# Designing an antibody Fv against a bacterial tRNA methyltransferase

Target sequence: MKSDNQIVLDINGQICPSCLLLTLKELNRVGAAVRDGSTEIVVLTDDRQATSTIPEAVDKMGYTTEVSGSPAGYRIRVFARR

Starting Fv, with each chain numbered sequentially: VH: EVQLVESGGGLVQPGGSLRLSCAASGYSIDKYQMNWVRQAPGKGLEWVGMIDAKYDYIRYNQKFKDRFTISVDKSKNTLYLQMNSLRAEDTAVYYCARTSDLSNKSGFRYWGQGTLVTVSS VL: DIQMTQSPSSLSASVGDRVTITCRASKTVKKFLAWYQQKPGKAPKLLIYSASSLQSGVPSRFSGSGSGTDFTLTISSLQPEDFATYYCQQLSSFPWTFGQGTKVEIK

All structures and binding effects described here are inferred by computation, and none has been measured.

## Heavy-chain Asp52 to Trp and Tyr55 to Lys

This variant ranks far worse than the starting design, which remains the incumbent. In the incumbent's CDR-H2, Asp52 forms a salt bridge with target Arg48 and a hydrogen bond to target Tyr74, while Tyr55 lies against target Thr51, Val67 and Tyr74. The variant cannot be placed reliably on the target. Trp removes the charge that complements the arginine, and Lys replaces an aromatic ring with a flexible cation, so either could be responsible.

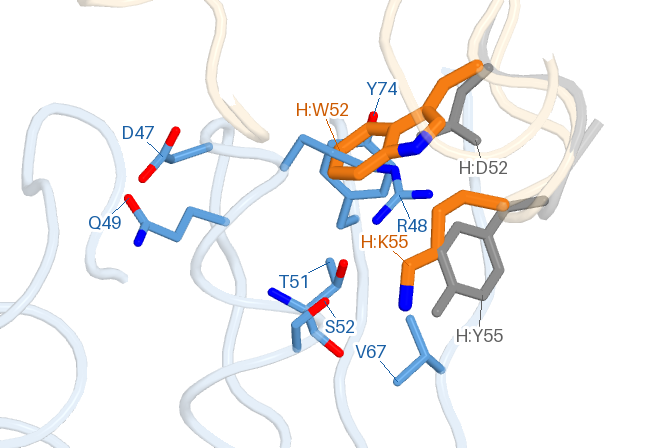
Heavy-chain Asp52 to Trp and Tyr55 to Lys are overlaid on the earlier pose near target Arg48, Thr51, Val67 and Tyr74, with old side chains gray, new ones orange and target residues blue. Each close-up shows one of several predicted models, with close polar atoms joined by dashes; a bond that most other predictions lack is treated as absent in the text.

## Heavy-chain Leu102 to Glu

This change is predicted to improve binding, and the variant becomes the incumbent. Leu102, in CDR-H3, only rests against target Gln49. Glu keeps that contact and adds a salt bridge to Arg48 and a hydrogen bond to Ser52, both in the target's helical region. Heavy-chain Tyr57 also picks up target Gly69. The likely lesson is that a carboxylate can use charged and polar neighbors to which a hydrocarbon offers little.

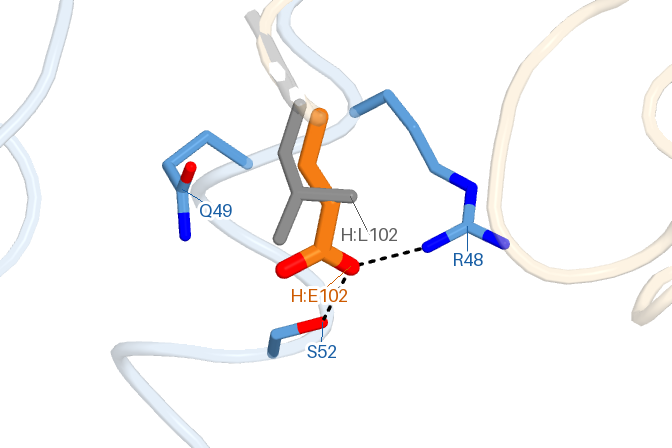
Heavy-chain Leu102 to Glu is shown with target Arg48, Gln49 and Ser52.

## Heavy-chain Tyr55 to Thr and light-chain Ser92 to Asn

The pair ranks far worse and is dropped. No dependable pose emerges. Ser92, in CDR-L3, only grazes target Asp46, whereas Tyr55 covers target Thr51, Val67 and Tyr74. A short, branched Thr probably cannot span that surface, although the two changes are not separated here.

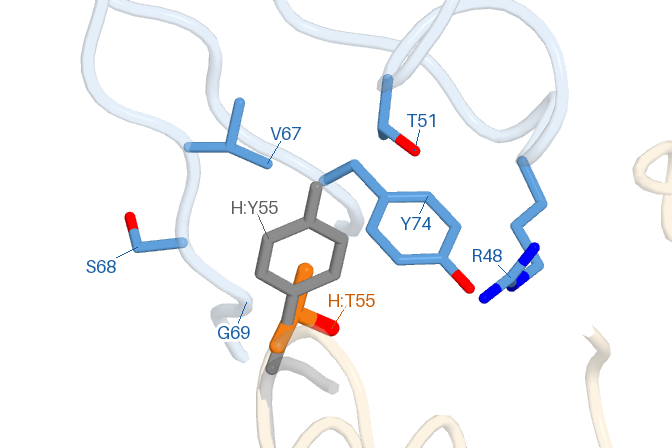
Heavy-chain Tyr55 to Thr appears beside target Thr51, Val67 and Tyr74.

## Heavy-chain Tyr57 to Glu and Ser103 to Leu

Together these changes are predicted to be very harmful, so the incumbent stays. Tyr57, in CDR-H2, lies across target Gly69, Ser70, Gly73 and Tyr74, and Ser103, in CDR-H3, hydrogen-bonds to target Asp47. The variant has no trustworthy placement. Glu brings a charge to an uncharged patch, and Leu has no hydroxyl to offer the aspartate. Both are plausible causes.

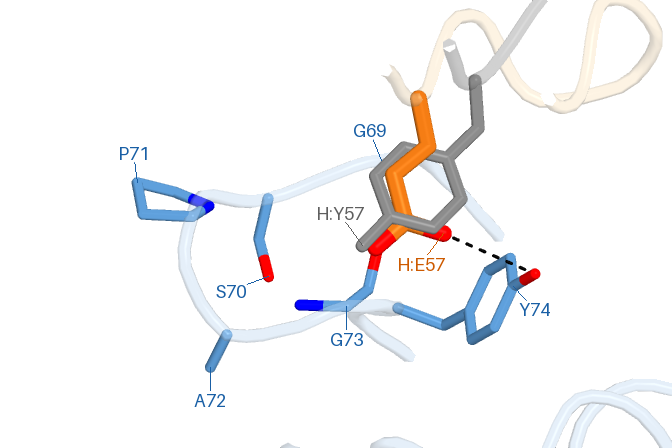
Heavy-chain Tyr57 to Glu is drawn against the target stretch from Gly69 to Tyr74.

## Heavy-chain Tyr55 to Arg

Alone, this change ranks far worse and is discarded. The contacts of Tyr55 with target Thr51, Val67 and Tyr74 give way to an uncertain pose. Arg is large, so size is evidently not enough. The patch seems to prefer an uncharged ring, and a cation near target Arg48 may add repulsion.

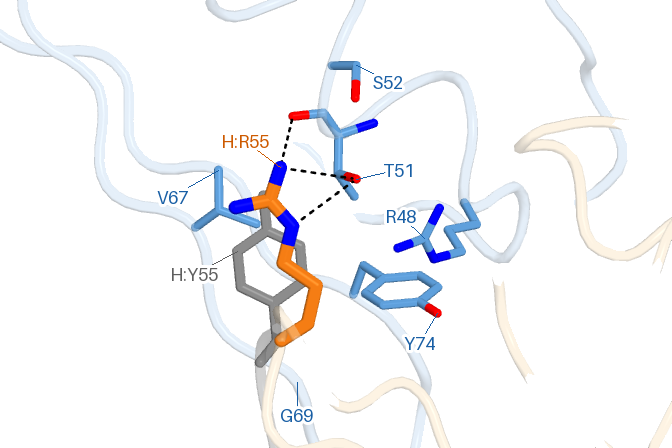
Heavy-chain Tyr55 to Arg is shown among target Arg48, Thr51, Val67 and Tyr74.

## Heavy-chain Tyr57 to Met and light-chain Pro95 to Ser

The modelled interaction gets stronger, and both changes enter the incumbent. Met57 keeps the tyrosine's contacts with target Ser70 and Tyr74 but gives up Gly69 and Gly73. Position 95, in CDR-L3, has no lasting target contact as either Pro or Ser, yet its neighbor, light-chain Phe94, now settles against target Asp46 and Gly73. Removing the proline may let the loop adjust, or the flexible, nonpolar Met may fit better. Neither can be credited alone, but position 57 evidently does not require a ring.

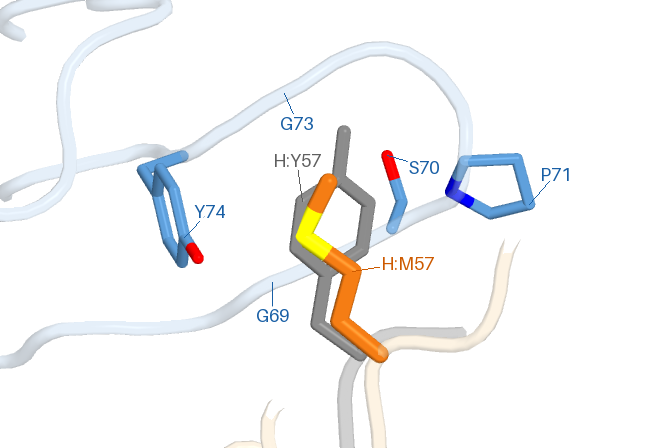
Heavy-chain Tyr57 to Met appears with target Gly69, Ser70, Gly73 and Tyr74.

## Heavy-chain Ser28 to Thr and Ser100 to Asp, with light-chain Ser92 to Asp

This variant ranks far worse, leaving the incumbent in place. Neither heavy-chain position engages the target steadily before or after, and light-chain position 92 still just brushes target Asp46. The losses occur elsewhere: heavy-chain Glu102 loses a hydrogen bond to target Gln49, heavy-chain Asn104 loses its backbone hydrogen bond to target Asp47, and light-chain Phe94 leaves Asp46. This suggests an indirect disturbance of the CDR3 loops, though the contacts do not reveal its source.

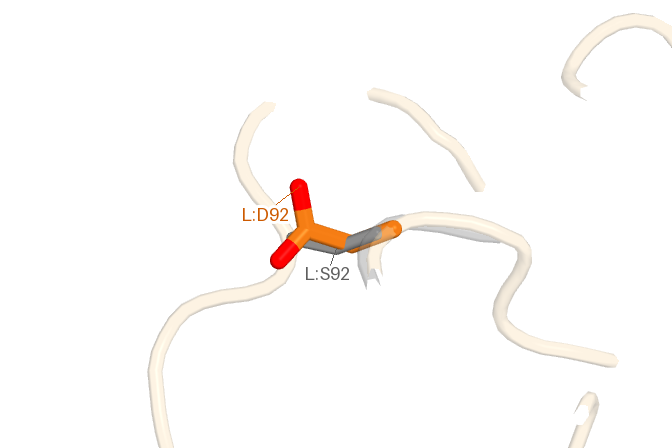
Light-chain Ser92 to Asp is shown, with no target residue close enough to draw.

## Heavy-chain Asp101 to Glu and light-chain Ser93 to Asp

These changes are predicted to impair binding and are not kept. Neither position holds a steady target contact in either form. However, heavy-chain Glu102 loses its salt bridge to target Arg48 and its contacts with Gln49, while heavy-chain Asn104 gains contact with Arg48. Lengthening residue 101 may displace its neighbor, but the pair does not establish that.

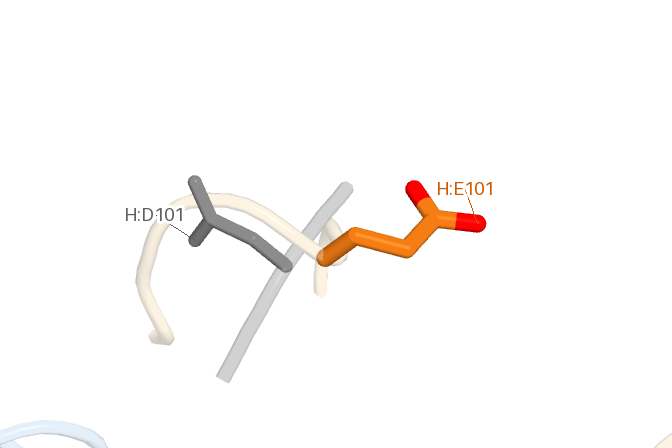
Heavy-chain Asp101 to Glu is shown, with the target too distant to include.

## Light-chain Ser92 to Asp, Ser93 to Asp and Trp96 to Tyr

This CDR-L3 variant ranks better and takes over as the incumbent. Positions 93 and 96 still have no steady hold on the target, and Asp92 sits near the like charge of target Asp46. Light-chain Lys30 gains contact with target Gly13, while heavy-chain Asn104 loses its backbone hydrogen bond to target Asp47. These contacts do not explain the improvement well. Both new aspartates also appeared in variants that ranked worse, so their effect depends on context or was outweighed by accompanying changes.

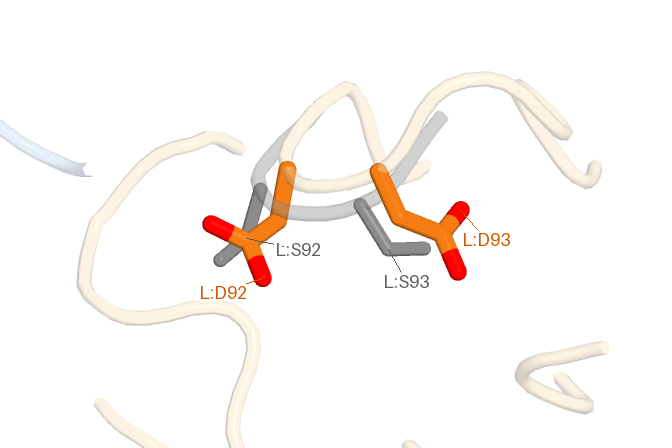
Light-chain Ser92 to Asp and Ser93 to Asp are shown, with no target residue within drawing range.

## Heavy-chain Lys105 to Arg, with light-chain Lys30 to Leu and Phe32 to His

The modelled interaction gets much weaker, and the incumbent stands. Lys105, in CDR-H3, lies against target Ile15 and Asp46 and forms a salt bridge with the latter. Arg pairs with both Asp46 and Asp47 but leaves Ile15. In CDR-L1, Leu30 and His32 retain only glancing contact with the target's Gly13 and Ile15, which Lys30 and Phe32 had covered.

Heavy-chain Asp30, Glu102 and Ser103 also lose contacts with target Arg48, Gln49 and Asp47, respectively. The added charge pairing apparently cannot offset the lost packing and hydrogen bonds.

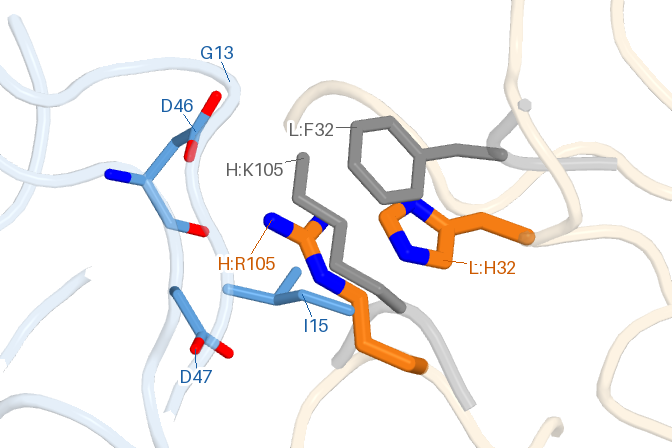
Heavy-chain Lys105 to Arg and light-chain Phe32 to His appear with target Gly13, Ile15, Asp46 and Asp47.

## Heavy-chain Tyr55 to Arg and light-chain Phe94 to Val

The combination ranks far worse and is set aside. It yields no reliable pose. In the incumbent, Tyr55 covers target Thr51, Val67 and Tyr74, and Phe94 covers target Asp46, Ala72 and Gly73. Val has less reach than Phe, but Arg55 has already upset the pose by itself, so this variant says little about position 94.

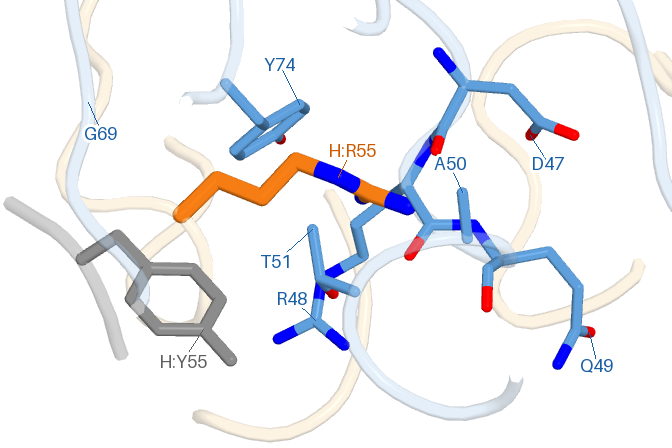
Heavy-chain Tyr55 to Arg is overlaid on the earlier pose near target Arg48, Thr51 and Tyr74.

## Heavy-chain Asp30 to Ser, Tyr32 to Leu and Tyr55 to Asn

These changes are predicted to impair binding severely, and none is retained. In CDR-H1, position 30 loses its backbone hydrogen bond to target Arg48, and position 32 stays at the fringe of that arginine. Asn55 keeps the tyrosine's partners and adds a hydrogen bond to target Thr51. Meanwhile, heavy-chain Gln33 loses its hydrogen bond to target Tyr74, and heavy-chain Glu102 separates from Arg48 and Gln49. A locally reasonable Asn can therefore accompany a poorer interface, perhaps because the surrounding loops shift.

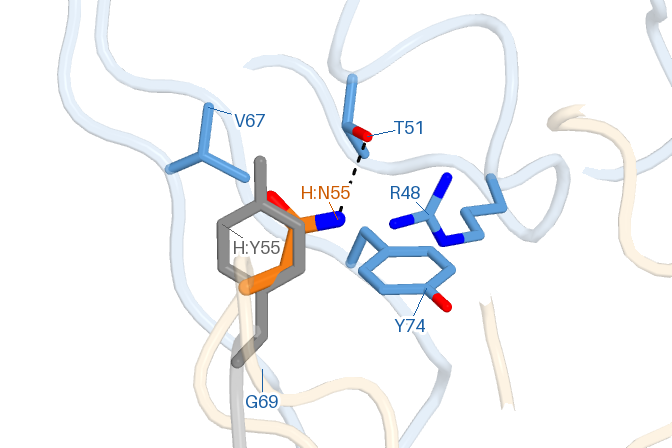
Heavy-chain Tyr55 to Asn is drawn with target Arg48, Thr51, Val67 and Tyr74.

## Heavy-chain Tyr32 to Gln and light-chain Phe32 to Leu

This pair ranks far worse than the incumbent and is dropped. Heavy-chain position 32 remains marginal to target Arg48. Light-chain Leu32 keeps target Ile15 but no longer reaches Gly13. Heavy-chain Tyr55 gains contact with Arg48, but heavy-chain Lys31 loses its backbone hydrogen bond to it, and heavy-chain Glu102 loses both Arg48 and Gln49. The Glu102 contacts disappear in both variants that replace heavy-chain Tyr32, which hints that this ring supports the nearby loops.

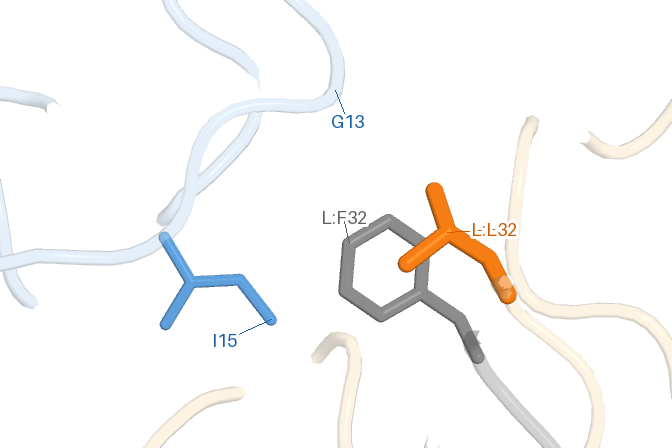
Light-chain Phe32 to Leu is shown beside target Gly13 and Ile15.

## Heavy-chain Asp30 to Glu

This change is predicted to be harmless, with about the same rank, so the incumbent keeps Asp. The hydrogen bond to target Arg48 persists. It comes from the binder's backbone, which probably explains why a longer acidic side chain makes little difference.

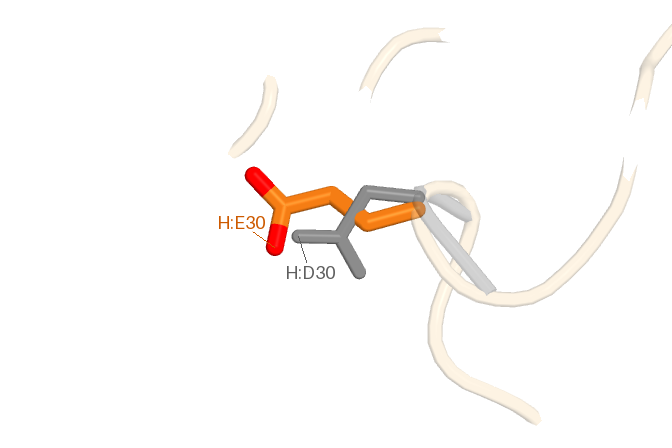
Heavy-chain Asp30 to Glu is shown, with no target residue near enough to appear.

## Heavy-chain Lys54 to Asp and Lys105 to Ala

The modelled interaction weakens greatly, and the incumbent is unchanged. Lys54, in CDR-H2, scarcely reaches target Arg48, whereas Asp forms a salt bridge with it. Heavy-chain Tyr55 also gains contacts with target Arg48, Thr51 and Ser68. Against this, Ala105 gives up the salt bridge to target Asp46 and nearly all contact with Ile15, and heavy-chain Glu102 loses target Arg48, Gln49 and Ser52. Truncating Lys105 may loosen CDR-H3, or Asp54 may compete with Glu102 for the arginine.

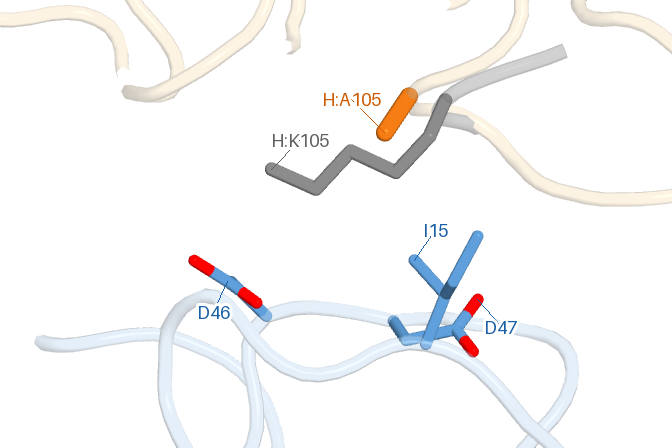
Heavy-chain Lys105 to Ala appears with target Ile15, Asp46 and Asp47.

## Heavy-chain Asp52 to Arg and Arg59 to Glu

These charge reversals rank far worse and are not adopted. Asp52 normally links target Arg48 and Tyr74, and Arg59, also in CDR-H2, hydrogen-bonds to the backbone of target Pro71. The variant's pose cannot be predicted with confidence. Arg52 would face a like charge, and Glu59 cannot donate a hydrogen bond to a backbone carbonyl, so both changes may contribute.

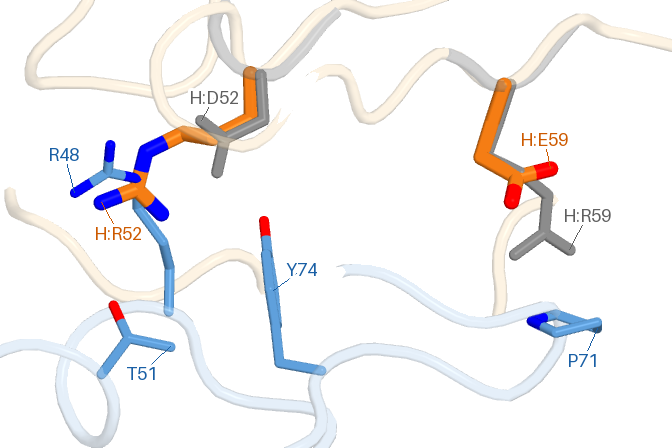
Heavy-chain Asp52 to Arg and Arg59 to Glu are overlaid on the earlier pose near target Arg48, Pro71 and Tyr74.

## The final design

The last incumbent is the best overall. It ranks far better than the start, and its interface is predicted with confidence. It carries heavy-chain Tyr57 to Met and Leu102 to Glu, together with light-chain Ser92 to Asp, Ser93 to Asp, Pro95 to Ser and Trp96 to Tyr.

Final sequence: VH: EVQLVESGGGLVQPGGSLRLSCAASGYSIDKYQMNWVRQAPGKGLEWVGMIDAKYDMIRYNQKFKDRFTISVDKSKNTLYLQMNSLRAEDTAVYYCARTSDESNKSGFRYWGQGTLVTVSS VL: DIQMTQSPSSLSASVGDRVTITCRASKTVKKFLAWYQQKPGKAPKLLIYSASSLQSGVPSRFSGSGSGTDFTLTISSLQPEDFATYYCQQLDDFSYTFGQGTKVEIK

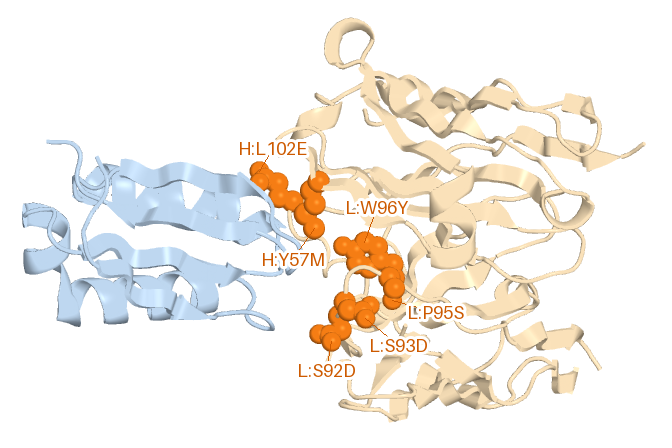
The whole final complex shows the target in pale blue, the binder in pale orange and the side chains that differ from the start as orange spheres.

## What the predictions favor

Around target Arg48, the predictions favor acidic side chains at heavy-chain positions 52 and 102, backed by backbone hydrogen bonds from heavy-chain positions 30 and 31. Glu102 is the only improvement traced to a single change, and its contacts recur among the losses in variants that rank worse.

Target Thr51, Val67 and Tyr74 appear best served by the ring of heavy-chain Tyr55. Nearby, the heavy chain supplies an uncharged packing residue at position 57, which meets Gly73 and Tyr74 as Met in the final model, and hydrogen bonds from Gln33 to Tyr74 and from Arg59 to Pro71.

At target Asp46 and Asp47, the favored heavy-chain arrangement is polar Ser103 and Asn104 followed by Lys105, which combines a positive charge with packing on Ile15. Light-chain Lys30 and Phe32 cover the Gly13 and Ile15 loop, and light-chain Phe94 covers Asp46, Ala72 and Gly73. Evidence for these preferences comes from the modelled contacts and from combined changes.

The predictions argue against a cation at heavy-chain position 55 and, less directly, against removing the acid at 52, shortening Lys105 or replacing the aromatic residue at position 32 of either chain. They also disfavor gaining a salt bridge at the cost of established contacts, which even changes away from the target surface can disturb.